Designing an antibody against a DUF7668 domain

A glutamate on a short helical stretch of the target is the most distinctive residue of this site, since both antibody chains meet around it. The target is a DUF7668 domain-containing protein from the Microgenomates group, and the binder is an antibody Fv. All structures and binding effects here are computed, not measured.

Target sequence: MDNQTFEQIKKATREVEIALVNGDYISVDSSARKSRLTGEEIKNAIDKYGGKLSLSPESTYNNIYTIEIENSNPKAWAVDLDLWTNGKLSDLTAQLTVVAEERGFIGLIDDIHVL

Starting design: VH: QVQLVQSGAEVKKPGSSVKVSCKASGYTFSAFVLHWVRQAPGQGLEWIGYIYPGNGNAEYNQKFKDKATITADESTNTAYMELSSLRSEDTAVYYCARETLGLDYWGQGTLVTVSS VL: DIQMTQSPSTLSASVGDRVTITCSASSSVFFLHWYQQKPGKAPKLLIYTADSLQSGVPARFSGSGSGTEFTLTISSLQPDDFATYYCHQADSTPYTFGQGTKVEVK

Predicted complex (target, then binder):
Amino acid sequence: MDNQTFEQIKKATREVEIALVNGDYISVDSSARKSRLTGEEIKNAIDKYGGKLSLSPESTYNNIYTIEIENSNPKAWAVDLDLWTNGKLSDLTAQLTVVAEERGFIGLIDDIHVL
Amino acid sequence: QVQLVQSGAEVKKPGSSVKVSCKASGYTFSAFVLHWVRQAPGQGLEWIGYIYPGNGNAEYNQKFKDKATITADESTNTAYMELSSLRSEDTAVYYCARETLGLDYWGQGTLVTVSS
Amino acid sequence: DIQMTQSPSTLSASVGDRVTITCSASSSVFFLHWYQQKPGKAPKLLIYTADSLQSGVPARFSGSGSGTEFTLTISSLQPDDFATYYCHQADSTPYTFGQGTKVEVK
Repeated sequence: MDNQTFEQIKKATREVEIALVNGDYISVDSSARKSRLTGEEIKNAIDKYGGKLSLSPESTYNNIYTIEIENSNPKAWAVDLDLWTNGKLSDLTAQLTVVAEERGFIGLIDDIHVL
Repeated sequence: QVQLVQSGAEVKKPGSSVKVSCKASGYTFSAFVLHWVRQAPGQGLEWIGYIYPGNGNAEYNQKFKDKATITADESTNTAYMELSSLRSEDTAVYYCARETLGLDYWGQGTLVTVSS
Repeated sequence: DIQMTQSPSTLSASVGDRVTITCSASSSVFFLHWYQQKPGKAPKLLIYTADSLQSGVPARFSGSGSGTEFTLTISSLQPDDFATYYCHQADSTPYTFGQGTKVEVK
């Protein structure tokens, strides 16, 4: 994966993290894009885990786990976003699909779970 | 609306200490790192460190680890930076700033002047 | 530590000019941000992540670049744009700023 692609994946992933930390579940609602989690399902998963989401420092993004999804059109990657709670890395993880769309990369939440 | 309001200017003698405050409003204080950045007169910006207010964990630029102590009080939504063993070289404007995508909101700055 | 070097240090320009400021990093940077600062004021975020315009910032400002080389462009300089500009990396601690570029009246 080239640096330009990885940069776009990080950008899309950070936008999702910020939305989640702000409680903006509407902007990350991906249900119109093939039955991914709704904003309500996302909110419920986070509330069930407990604690308050915190935004990770930008310096943590160099180690984001990504895998290209074979035969995807448009091109897409699976990304694990490890969420922070109460100012610490938690075991709560958002699994994303990042899609290379015409206007830019967009992150879609597939699942939120404890590792 | 996000706002960071800092304490007023300080004039200090060499060898003393100063504690600068930064009161946050308009966002969830515990959810975002808050940075301290300094600017000596006529000079550029220099990162001091940051704190997670929710747990008090701070990270420091090694240059300042023996100079600055960063703390936060969640009950008052206020971060603090204490500078110890002040010298004339510590004369600067000190800013607090919130990190999201970059440092998106800054306090107005606090001038600390160290002179005999 | 990632060193950030801006060029030029000072730039004389007139209203209406196209202004270009460059920022070089000693190693690859993704979280590259641009700030504007006027005398006696706090810095203001203009561009985040190399090329994304912060809300409320005029469209004449743009950013480009990746890896180690980045550019801030003001397409048609306005009187309000005479200021000092800083690039900033947040990829690794210590977070570092470029030394600044002062844009002043020609």

Binder residues carry H: for the heavy chain or L: for the light chain, while target residues, such as that glutamate, E58, have no prefix. Numbering is sequential along each chain, with no antibody scheme. Each candidate is compared with the parent sequence, the best design so far.

H:N57, in CDR-H2, only grazes target K88. How would H:N57F change the binder's engagement with the target?

Result: Predicted engagement is about the same, and the parent sequence stays. The phenylalanine finds no lasting contact, which suggests that a ring has little to gain here. Elsewhere, the backbone of L:D91 loses its hydrogen bond to N62.

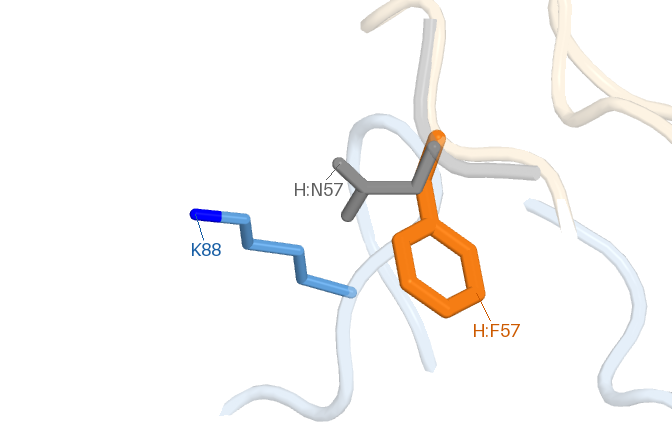
H:N57F is shown near target K88, with the old side chain gray, the new one orange and the target's residues blue. In every panel, a dashed line is a polar contact in that particular model; the description keeps to bonds found in a majority of the models.

L:T49, in CDR-L2, brushes target K11. Is L:T49N neutral as far as binding goes?

Result: No, it is predicted to be detrimental and is dropped. The complex cannot be modelled reliably, and the threonine's faint contact does not explain the loss.

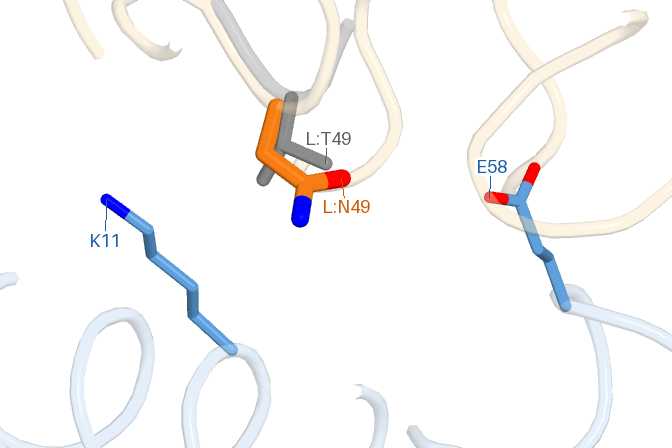
L:T49N is shown with target K11 and E58.

In the same loop, L:S52 hydrogen-bonds to target K11. Should you expect L:S52V to leave binding intact, or change it?

Result: Expect a change for the worse, so serine stays. No dependable binding geometry emerges. Valine has no hydroxyl to accept a hydrogen bond from lysine, which is a plausible cause.

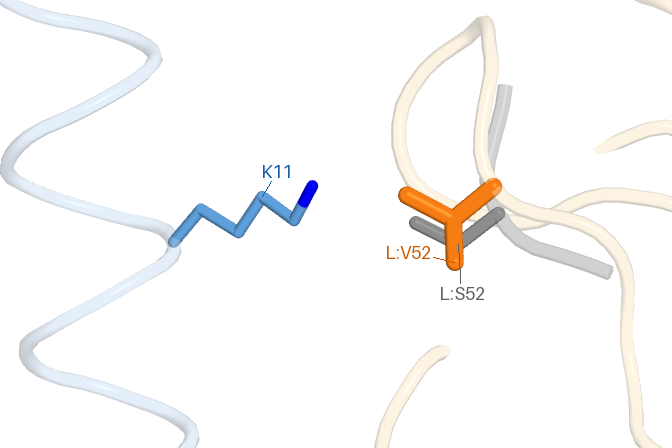
L:S52V is shown with target K11.

H:Y52, in CDR-H2, lies against target P57, W84 and G87 and hydrogen-bonds to the backbone of L55 and S56. What does H:Y52R do to affinity?

Result: It lowers predicted affinity and is discarded. The binder's placement becomes uncertain. A flexible, charged side chain probably suits the nonpolar proline and tryptophan rings poorly.

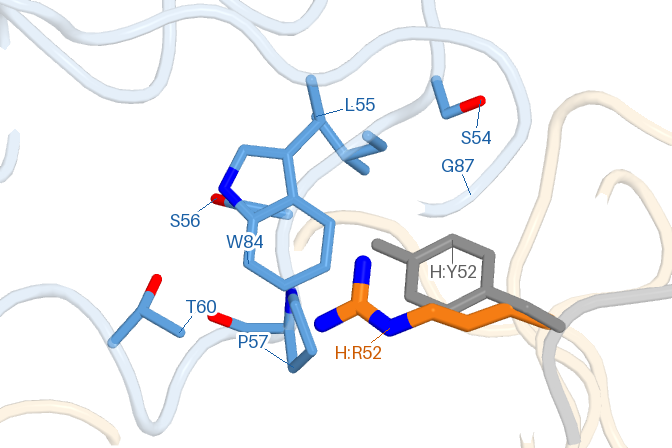
H:Y52R is laid onto the parent's pose beside target L55, S56, P57, W84 and G87.

H:A31, in CDR-H1, forms a backbone-to-backbone hydrogen bond with target L55. Would you rate H:A31D as positive, negative or null for affinity?

Result: Negative, by prediction, and alanine is retained. The model settles on no clear arrangement. Aspartate could in principle make the same backbone bond, so its added charge or bulk is the likelier problem.

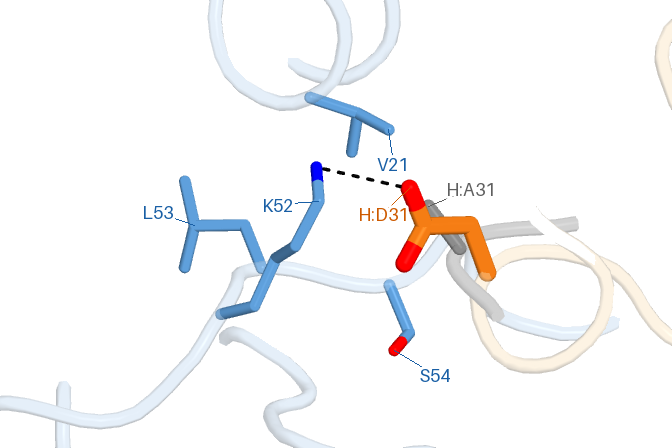
H:A31D is shown with target V21, K52, L53 and S54.

H:G102, in CDR-H3, hydrogen-bonds through its backbone to target E58. How would H:G102K change engagement?

Result: It weakens predicted engagement and is not kept. Lysine might seem a natural partner for glutamate, but no trustworthy complex results. The loop may need glycine's small size or conformational freedom to bring its backbone up to E58.

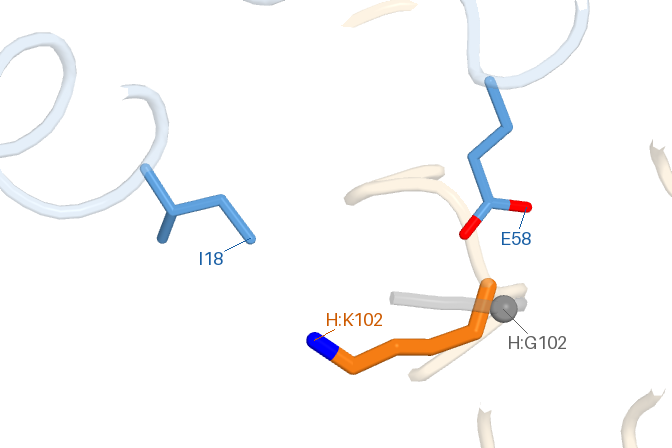
H:G102K is laid onto the parent's pose beside target I18 and E58.

H:G102D puts a negative charge at the same position, where the glycine backbone meets target E58. Is this a neutral change?

Result: No, it is computed to be detrimental, and glycine stays. The docking is again uncertain. Repulsion from E58 may contribute, but losses with both charges point more toward crowding or backbone strain.

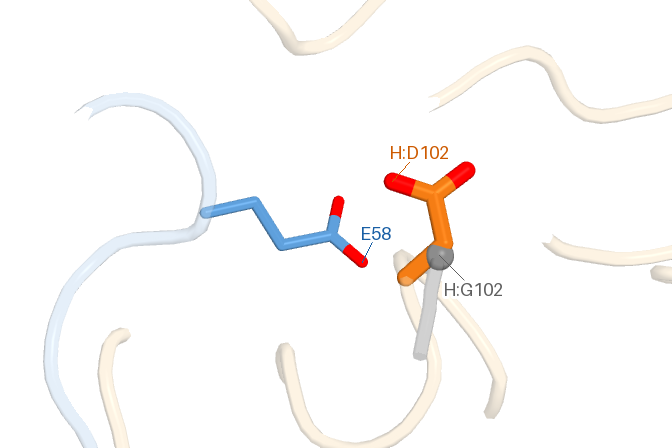
H:G102D is laid onto the parent's pose beside target E58.

H:E99, in CDR-H3, forms a salt bridge with target R14. It also rests against E58, despite their like charges, and hydrogen-bonds to that residue's backbone. Should H:E99Y leave binding intact, or change it?

Result: Predicted binding changes for the worse, so glutamate remains. The candidate has no well-defined bound structure. Losing the salt bridge and fitting in a bulky ring probably cost more than removing the repulsion gains.

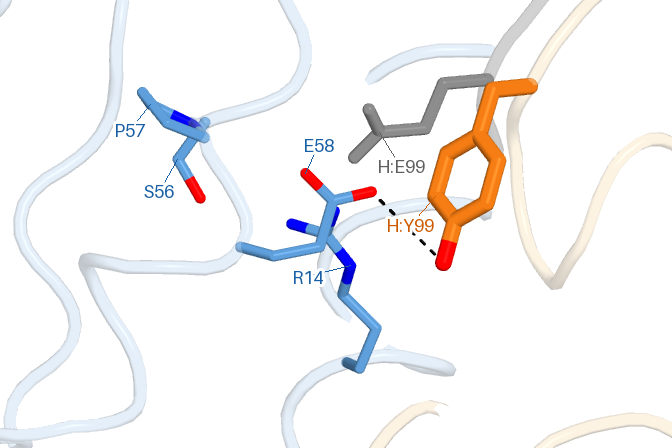
H:E99Y is shown with target R14, S56, P57 and E58.

H:Y52N puts a small amide in place of the CDR-H2 tyrosine that covers target P57, W84 and G87 and bonds to the nearby backbone. What does it do to affinity?

Result: Computed affinity falls, and the candidate is set aside without a reliable model of its contacts. Like arginine, asparagine can form hydrogen bonds, so the missing ingredient may be nonpolar surface.

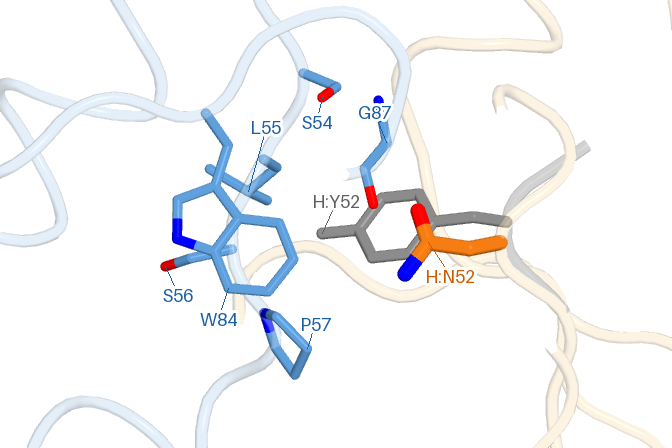
H:Y52N is shown with target L55, S56, P57, W84 and G87.

H:G102R places a long, basic side chain on the CDR-H3 residue whose backbone bonds to target E58. Is it positive, negative or null for affinity?

Result: The prediction is negative, and the parent sequence stands. The binder cannot be placed with confidence. As with lysine and aspartate, the loop seems unable to accommodate the side chain.

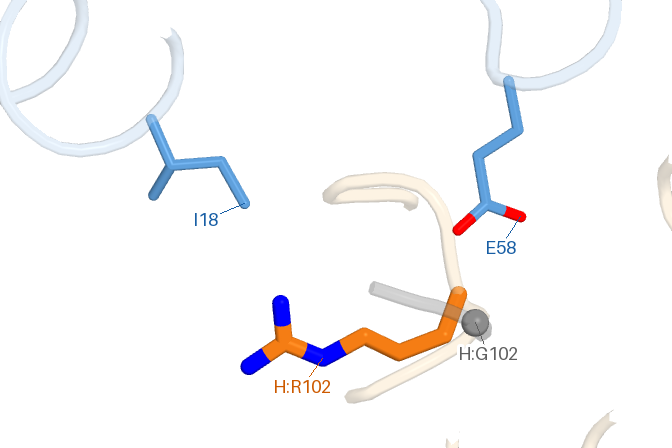
H:G102R is laid onto the parent's pose beside target I18 and E58.

H:N55, in CDR-H2, hydrogen-bonds to the backbone of target N86 and G87 and sits against G87. How would H:N55S change engagement?

Result: It strengthens predicted engagement, and H:N55S joins the parent sequence. Serine keeps the contacts with G87 and now bonds to N86 backbone to backbone. H:V33 also gains contact with P57, and H:Y52 with S54. The shorter side chain may let CDR-H2 settle closer to the target loop.

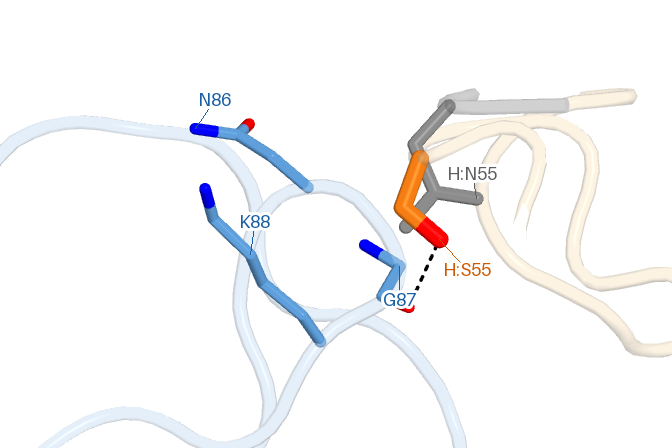
H:N55S is shown with target N86, G87 and K88.

H:G102S adds a small, uncharged side chain where the CDR-H3 backbone bonds to target E58. Is it neutral for binding?

Result: No, it is predicted to be strongly detrimental and is rejected. No convincing complex forms in the model. Charge cannot explain this loss, which supports the inference that the position needs glycine itself.

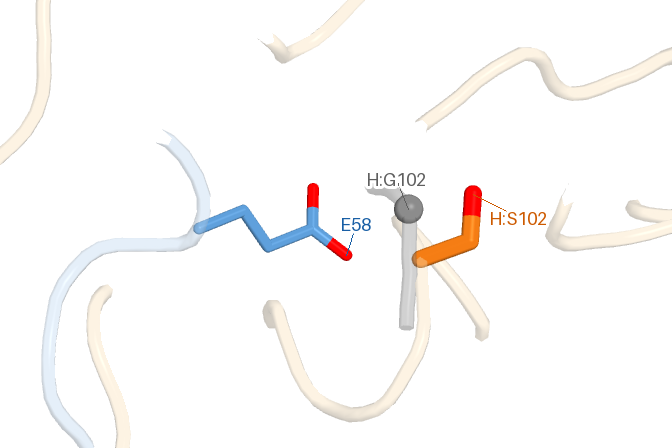
H:G102S is shown with target E58.

H:Y52 now touches target S54, L55, P57, W84 and G87 and hydrogen-bonds to the L55 backbone. Should you expect H:Y52L to leave binding intact, or change it?

Result: Expect a large change for the better, and H:Y52L is carried forward. Leucine touches only P57 and G87, and H:T28 loses contact with K52, but L:Y95 gains hydrogen bonds to the backbone of E58 and S59. Unlike arginine or asparagine, leucine offers a wholly nonpolar surface. Being smaller than tyrosine, it may also let the light chain seat more closely.

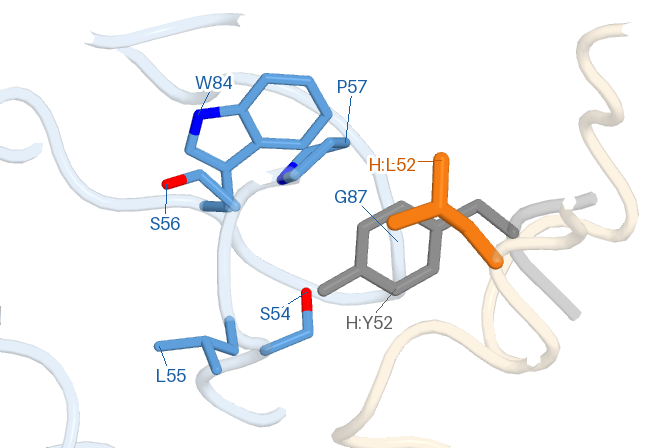
H:Y52L is shown with target S54, L55, S56, P57, W84 and G87.

H:V33, in CDR-H1, leans on target P57. What does H:V33L do to affinity?

Result: It lowers modelled affinity, so valine stays. The new leucine still reaches P57, but H:L52 no longer does, and L:Y95 loses its bond to the E58 backbone. The extra bulk probably crowds its neighbor off the proline.

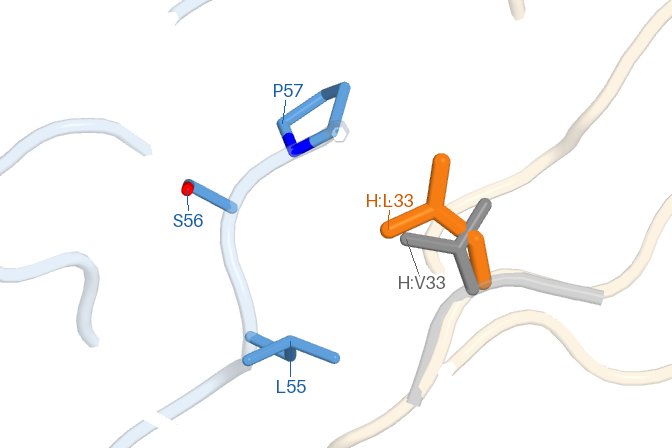
H:V33L is shown with target L55, S56 and P57.

H:L101, in CDR-H3, lies against R14 and I18 on a target helix. Would you rate H:L101A as positive, negative or null for affinity?

Result: Null, most likely, as the prediction hardly moves, and the parent sequence keeps leucine. Alanine only skims I18 and E58, so the larger side chain's contacts appear to contribute little overall.

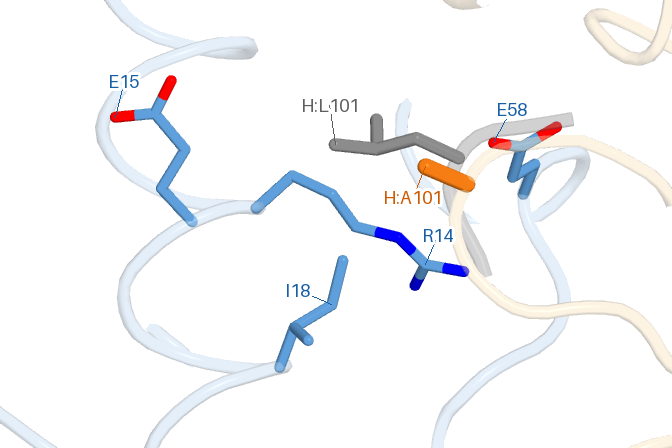
H:L101A is shown with target R14, E15, I18 and E58.

L:A90, in CDR-L3, sits against target E58 and bonds backbone to backbone with S59. How would L:A90L change engagement?

Result: It greatly weakens predicted engagement and is dropped. Leucine keeps the local contacts, but H:L52 parts from P57, H:L101 parts from R14, and L:Y95 loses its bond to the E58 backbone. The larger residue may act as a wedge that shifts the wider interface.

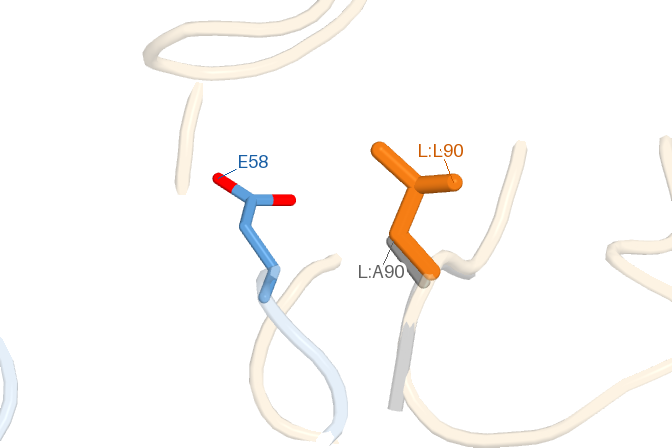
L:A90L is shown with target E58.

L:F30, in CDR-L1, rests on E7, K10 and K11 of the target's N-terminal helix. Is L:F30Y a neutral change?

Result: No, it is predicted to be beneficial and enters the parent sequence. Tyrosine hydrogen-bonds to N3 and lies along N3, F6, E7 and K10. L:F31 gains contact with K10, and L:T49 with E7 and K11, while L:D91 loses its backbone bond to N62. The added hydroxyl plausibly anchors the ring nearer the start of the helix.

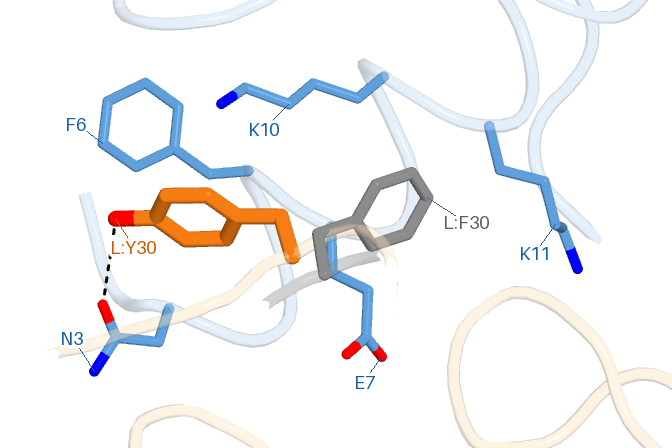
L:F30Y is shown with target N3, F6, E7, K10 and K11.

L:Y95, in CDR-L3, touches target S59 and hydrogen-bonds to the backbone of E58 and S59. Should L:Y95I leave binding intact, or change it?

Result: Predicted binding worsens, and tyrosine is retained. Isoleucine makes no persistent contact with the target. H:L52 also loses touch with G87, H:E99 with P57, and H:T100 with L55. The tyrosine's reach and hydroxyl probably help hold both chains in position.

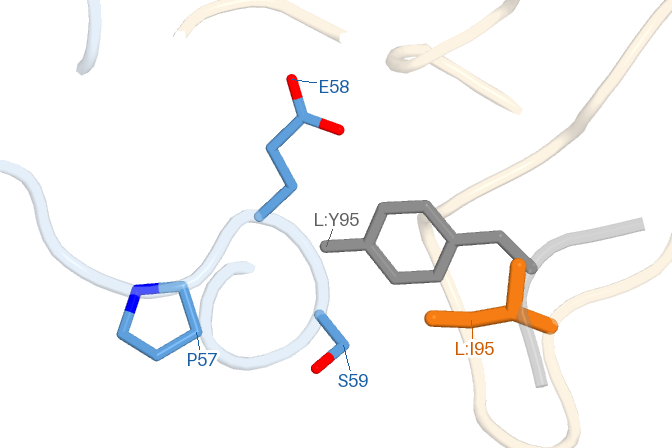
L:Y95I is shown with target P57, E58 and S59.

The best design overall is H:N55S + H:Y52L + L:F30Y. It is predicted to bind far better than the starting design, and its interface is modelled with confidence.

Final design: VH: QVQLVQSGAEVKKPGSSVKVSCKASGYTFSAFVLHWVRQAPGQGLEWIGYILPGSGNAEYNQKFKDKATITADESTNTAYMELSSLRSEDTAVYYCARETLGLDYWGQGTLVTVSS VL: DIQMTQSPSTLSASVGDRVTITCSASSSVYFLHWYQQKPGKAPKLLIYTADSLQSGVPARFSGSGSGTEFTLTISSLQPDDFATYYCHQADSTPYTFGQGTKVEVK

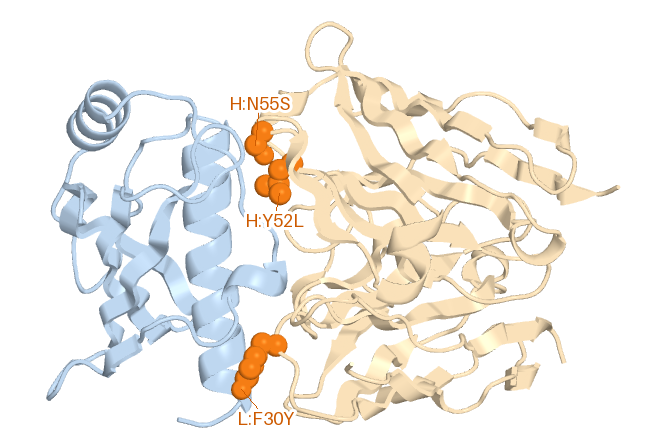
The final complex is shown with the target pale blue, the binder pale orange and the side chains of H:N55S + H:Y52L + L:F30Y as orange spheres.

The predictions favor a close fit around target P57, E58 and S59. E58 takes hydrogen bonds from L:H33 and the backbone of H:G102, while H:E99 and L:Y95 bond to the target backbone there. This region prefers glycine at H:102, a small residue at L:90, glutamate at H:99 and tyrosine at L:95. The starting salt bridge from H:E99 to R14 is absent from the final model, so it may not be essential. P57 suits compact nonpolar side chains, with valine at H:33 and leucine at H:52 alongside H:Y50.

Farther out, the predictions favor serine at H:55 against the target's N86 and G87, and alanine over aspartate at H:31, whose backbone pairs with L55. Along the N-terminal helix they favor tyrosine at L:30 to reach N3, with L:T49, L:D51 and the hydroxyl of L:S52 around K11. H:57 and H:101 appear more tolerant, though each is tested with only one substitution. The changes predicted to be worth avoiding are a side chain at H:102, extra bulk at L:90 or H:33, a charged or small polar residue at H:52, and the loss of hydrogen-bonding groups at L:52 or L:95.